Tuning a nanobody against a Streptomyces helix-turn-helix regulator

An aspartate on one of the target's helices was the most distinctive residue of this site: it sat among the target's own arginines, yet touched a threonine and a leucine of the binder while pairing with a binder arginine. The target was a helix-turn-helix transcriptional regulator from Streptomyces, possibly just one domain of it, and the binder was a nanobody (VHH). All structures and binding effects here were computed rather than measured, so they may be mistaken.

Target sequence: MAVAVSGPESGEEPIGGCAPSLTAPLAERDRVERIARVLKAVADPTRLQLLYLIQTAPGGEACVCNLTEKLGLRQPTVSHHLKTMATAGLLAREKRGTWVWYSVDRDGMRAVRDILRSPVGALI

Starting nanobody: EVQLLESGGGEVQPGGSLRLSCAASGFTFSDYPMSWYRQAPGKQREWVSTILVVGLETYAESVKGRFTISRDNAKNTLYLQMSSLRAEDTAVYYCARRKPYSPSDGIEGMDVWGQGTLVTVKP

Residues are numbered sequentially along each chain, not by an antibody scheme. That aspartate was target D107, and its partners were binder T50 and L52 in CDR2 and R98 in CDR3. CDR2 lay mostly against the target's helices, while CDR3 also reached its strands. Each round was compared with the parent sequence, meaning the best design up to that point.

Round 1. The CDR2 replacements L56G and Y59K were expected to hurt badly. In the parent, binder L56 had rested on target V38 and A111, while binder Y59 had no lasting contact. The variant could not be placed on the target with confidence. Glycine would have stripped the cover from a small hydrophobic patch, a plausible cause, although the lysine may have contributed.

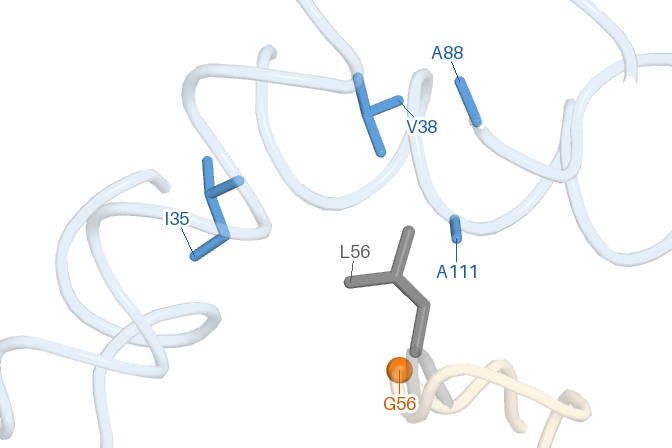
L56G laid onto the parent's pose, with the old side chain in gray, the new residue in orange and target I35, V38, A88 and A111 in blue. Each close-up shows one of several predicted models, with close polar atoms joined by dashes; a bond that most other predictions lack is treated as absent in the text.

Round 2. L56R and Y59I in CDR2, with P103E in CDR3, were expected to hurt severely. No reliable pose emerged. Arginine would have put a charge where leucine had met the nonpolar target V38 and A111. Binder P103 had only grazed target G59, E61 and S103, but a glutamate there might have been repelled by that E61.

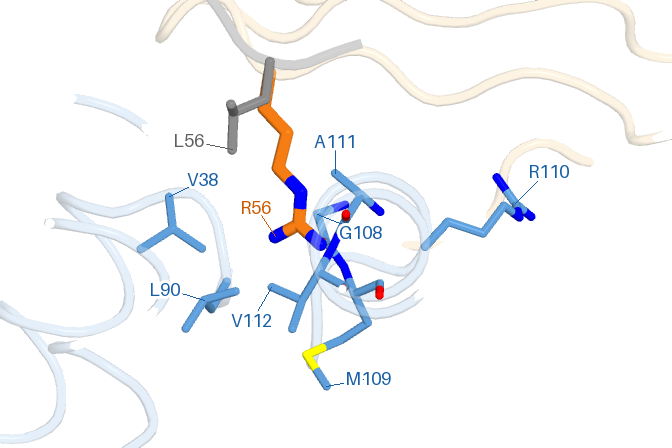
L56R laid onto the parent's pose, near target V38, G108, R110 and A111.

Round 3. For R98K and D105E, both in CDR3, the expected effect was about nil, and the parent sequence stayed. Binder K98 kept the arginine's salt bridges to target D105 and D107. The binder's own D105 had paired with target R110 while lying close to the like-charged target D107, and as a glutamate it paired with target R106 instead. The pose shifted, with binder L56 trading target A111 for I35 and binder Y101 losing its hydrogen bond to target E61. Preserving both charges probably let the interface adjust.

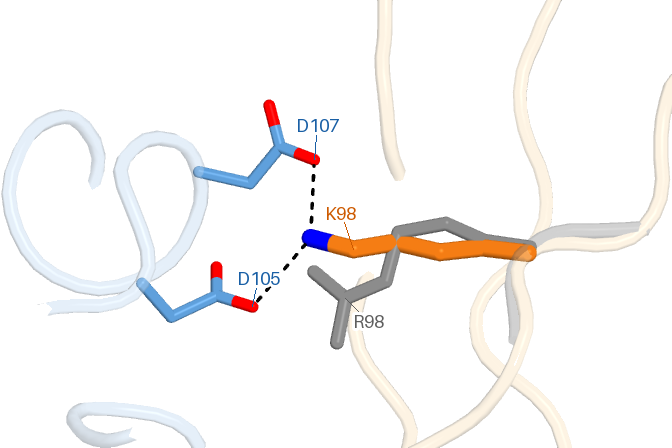
R98K beside target D105 and D107, with the old binder laid onto the new pose.

Round 4. T50K and T58D in CDR2 were expected to hurt a great deal. Both threonines had touched target D107, and binder T58 had also leaned on target R110 and hydrogen-bonded to target D114. The model found no convincing arrangement for the variant. An aspartate between those target acids would likely have been repelled, and lysine may have been too long for position 50 despite its complementary charge.

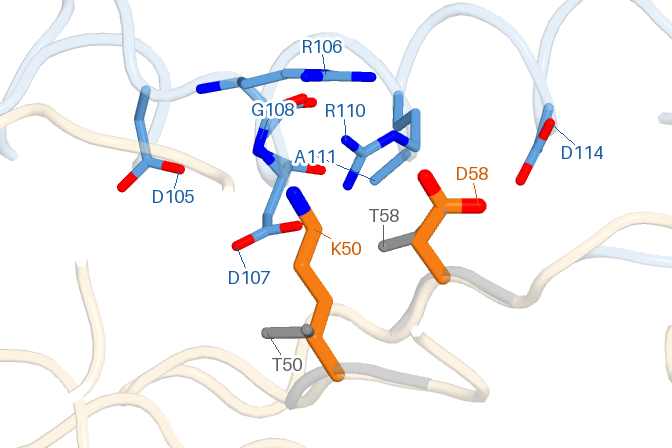
T58D and T50K laid onto the parent's pose, near target D105, D107, R110 and D114.

Round 5. Combining R98Y with Y101K in CDR3 was expected to hurt heavily. Binder R98 had bridged target D105 and D107. Binder Y101 had lain across target strand residues A92, R93, E94, Y102 and S103 and hydrogen-bonded to target E61. The variant had no dependable pose, perhaps because tyrosine could not supply the charge at 98, or because lysine lacked the broad, flat ring at 101.

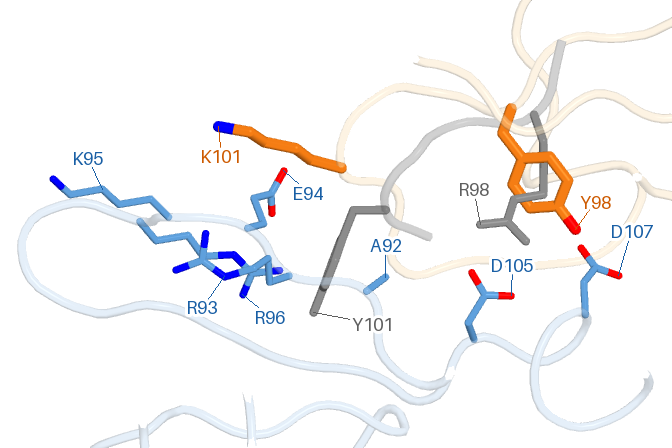
Y101K and R98Y laid onto the parent's pose, near target A92, R93, E94, D105 and D107.

Round 6. P33S in CDR1, with P103G and D105Y in CDR3, was expected to hurt sharply. The prolines had made little or no contact, whereas binder D105 had packed against target R106 and paired with target R110. The variant's placement was too uncertain to show new contacts. Removing two prolines may have loosened the loops, or the bulky tyrosine may have fitted poorly.

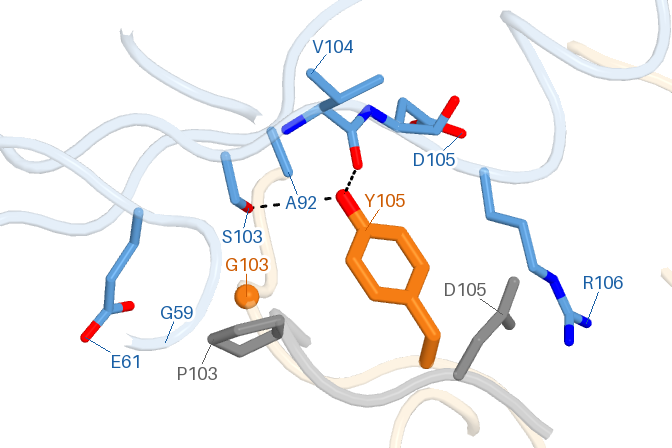
D105Y and P103G with target E61, S103, D105 and R106.

Round 7. Together, T58Q and Y59H in CDR2 and P100L in CDR3 were expected to hurt greatly. Only binder T58 had been well engaged, with target D107, R110 and D114, while binder P100 had just brushed target A92. No trustworthy complex resulted. Glutamine may have been too long for the threonine's niche, though losing the proline could also have reshaped CDR3.

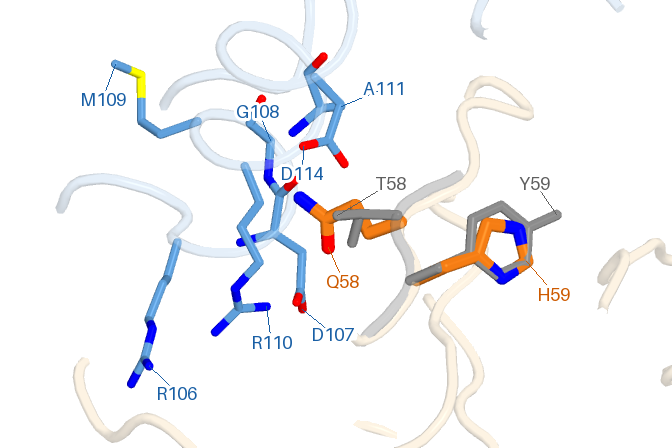
T58Q and Y59H laid onto the parent's pose, near target D107, R110, A111 and D114.

Round 8. L56K in CDR2 and D105S in CDR3 were expected to hurt badly. The variant did not settle into a clear pose. Lysine would have brought a charge to the hydrophobic patch at target V38 and A111, and serine could not have kept the aspartate's salt bridge to target R110. This round alone could not separate the two effects.

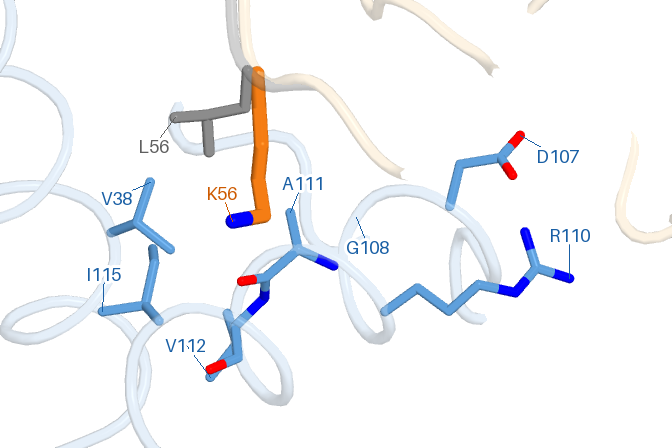
L56K laid onto the parent's pose, near target V38, A111, V112 and I115.

Round 9. P33V in CDR1 and G109A in CDR3 were expected to help, and both entered the parent sequence. Neither old residue had held a steady contact. Binder V33 now only skimmed target D107, and A109 still had no stable partner. Elsewhere, binder L52 reached target G108 and binder P103 gained a backbone hydrogen bond to target R106, while binder V54 and T58 let go of target G89 and D107, respectively. The benefit may have come indirectly, through loop shape.

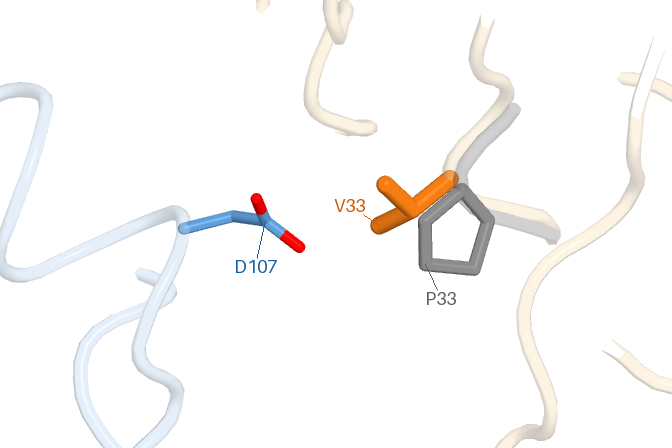
P33V beside target D107.

Round 10. With V54W and E57Y in CDR2, the change was expected to hurt severely. Binder V54 had sat against the small target A88, and binder E57 had formed a salt bridge with target R31. The variant could not be positioned reliably. Tryptophan may have crowded the helix surface, and tyrosine would have given up the charge pairing.

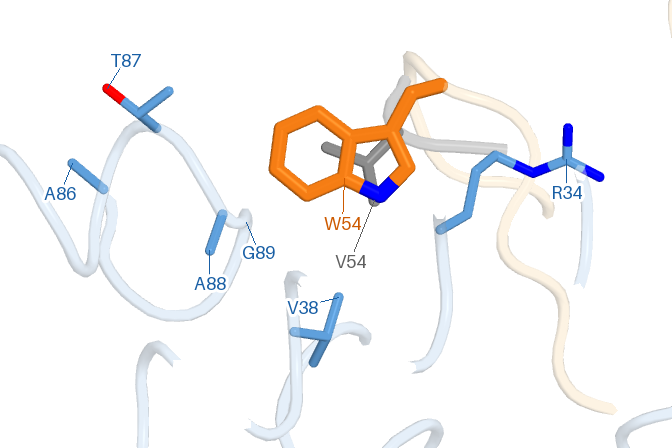
V54W laid onto the parent's pose, near target R34, V38, T87, A88 and G89.

Round 11. G55Y and E57W in CDR2, plus Y101D in CDR3, were expected to hurt a great deal. Binder G55 had made a backbone hydrogen bond to target R34, next to the pairing of binder E57 with target R31. With no credible pose, the cause remained uncertain. Besides the loss of that salt bridge, Y101D would have replaced the ring on the target's strands with a short acid near target E61 and E94.

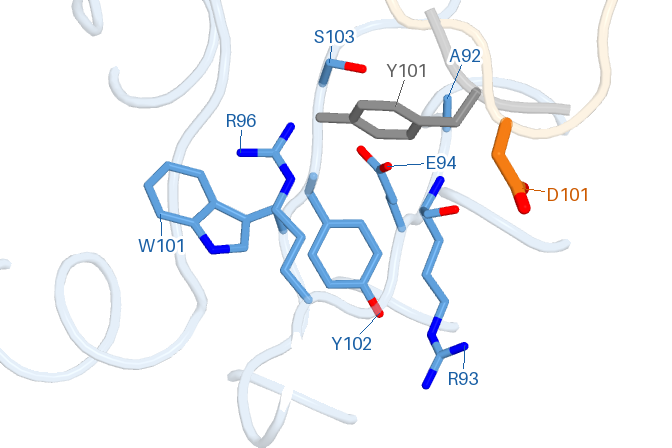
Y101D with target A92, R93, E94, Y102 and S103.

Round 12. The CDR2 replacements T50R, L52W and T58N were expected to hurt heavily. In the parent, binder T50 had touched target D107, binder L52 had covered target D107 and G108, and binder T58 had lain on target R110 and A111. The variant's pose was unresolved. CDR2 approached this helix closely, so arginine and tryptophan probably lacked room, though the asparagine could not be ruled out.

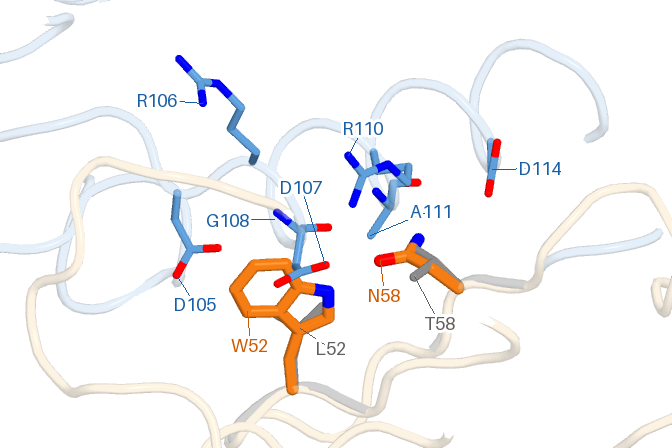
L52W and T58N laid onto the parent's pose, near target D107, G108, R110 and A111.

Round 13. G55E in CDR2, with S102T and P103T in CDR3, was expected to help, and all three were carried forward. Binder E55 kept the glycine's backbone hydrogen bond to target R34 and now packed against that arginine too. Binder T102 made a backbone hydrogen bond to target S103, which the serine had hardly reached. Binder T103 retained the backbone bond to target R106 and added packing on target E61. The gain plausibly came from adding contacts while preserving the old ones, but no replacement could be credited alone.

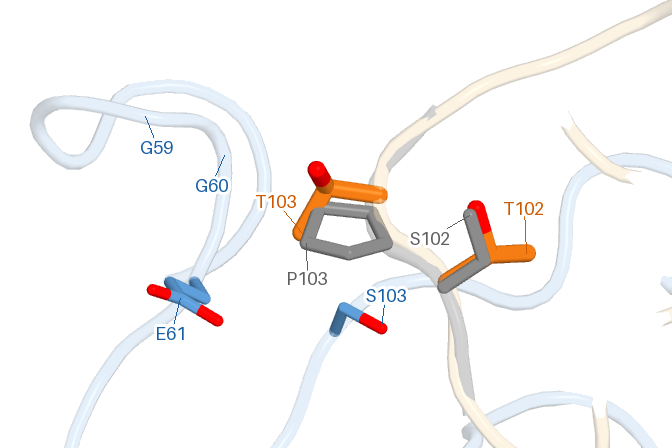
P103T and S102T with target G59, G60, E61 and S103.

Round 14. V33Y in CDR1 and E57W in CDR2 were expected to hurt. Binder Y33 engaged more than the valine had, hydrogen-bonding to target D105 and packing on it and D107. Binder W57 lay against target R31 and I124, but the salt bridge to R31 was gone. Binder E55 and T58 gained polar bonds to target R34 and D114, while binder L52 and T58 lost their packing on target G108 and A111. The lost charge pair and packing apparently outweighed the additions.

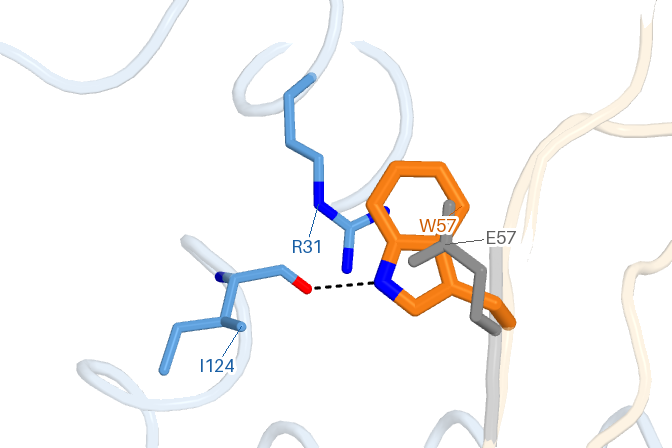
E57W with target R31 and I124.

Round 15. Pairing Y59T in CDR2 with D105S in CDR3 was expected to help, and this became the parent sequence. Binder T59 lightly touched target R110 and D114, and its neighbor T58 regained a hydrogen bond to target D114. Binder S105 still packed on target R106, giving up the salt bridge to target R110 but also the like-charge approach to target D107. Relief of that repulsion may have contributed. Since D105S also appeared in round 8, L56K looked the likelier culprit there, although the parents differed.

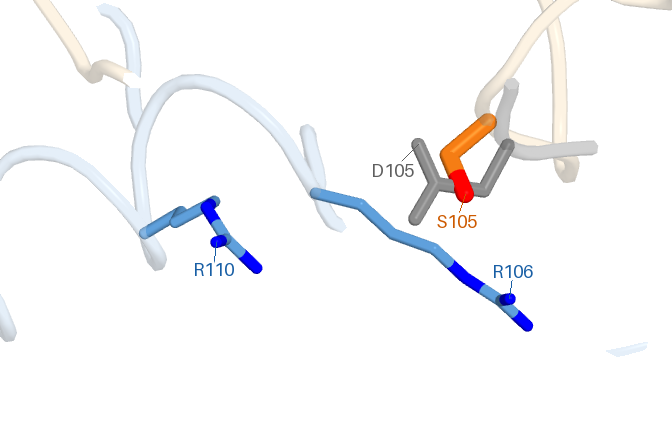
D105S with target R106 and R110.

Round 16. V33Y in CDR1, this time with T58I in CDR2, was expected to hurt. Binder Y33 again engaged target D105 and D107 and added a hydrogen bond to the backbone of target G89. Binder I58 packed on target D107, R110 and A111 but, lacking a hydroxyl, lost the threonine's hydrogen bonds to target R110 and D114. Binder T50 and L52 came off that helix, and binder K64 drew near the like-charged target R110. Binder L52 lost packing in both V33Y variants, which suggested that the ring displaced CDR2.

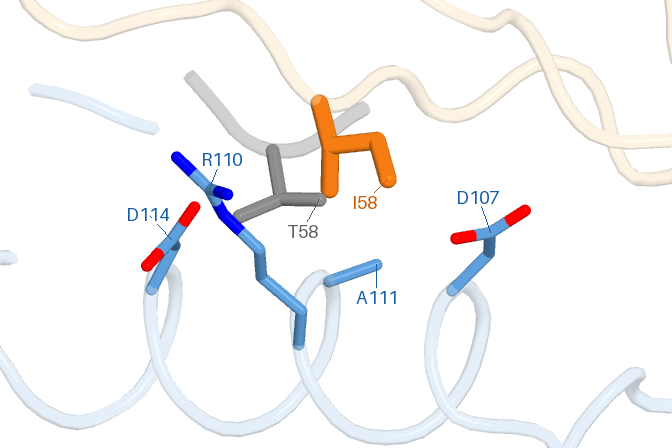
T58I with target D107, R110, A111 and D114.

The best design overall came from round 15 and was predicted to be far better than the start. It carried P33V, G55E, Y59T, S102T, P103T, D105S and G109A.

Final nanobody: EVQLLESGGGEVQPGGSLRLSCAASGFTFSDYVMSWYRQAPGKQREWVSTILVVELETTAESVKGRFTISRDNAKNTLYLQMSSLRAEDTAVYYCARRKPYTTSSGIEAMDVWGQGTLVTVKP

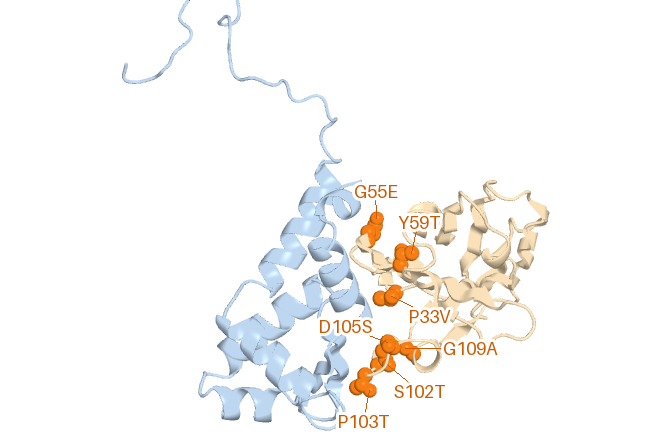
The whole final complex, with the target in pale blue, the binder in pale orange and the side chains that differ from the start as orange spheres.

In CDR2, the predictions favored modest, uncharged side chains against the target's D107 helix: binder T50, L52 and a hydroxyl-bearing T58. They favored a hydrophobic binder L56 on target I35 and V38, flanked by binder E55 on target R34 and binder E57 paired with target R31, with a compact binder V54 on target A88. Framework W47, E61 and K64 met target R110, R117 and D114, respectively, but were never varied.

In CDR3, they favored a positive charge at 98 for target D105 and D107, an aromatic Y101 across the strands, and small, neutral polar residues at 102, 103 and 105. They disfavored variants with glycine or a positive charge at binder position 56, bulky residues at 33, 50, 52 or 54, an aromatic at 57, or the loss of T58 or Y101. Because every round changed several residues at once, each of these preferences remained an inference.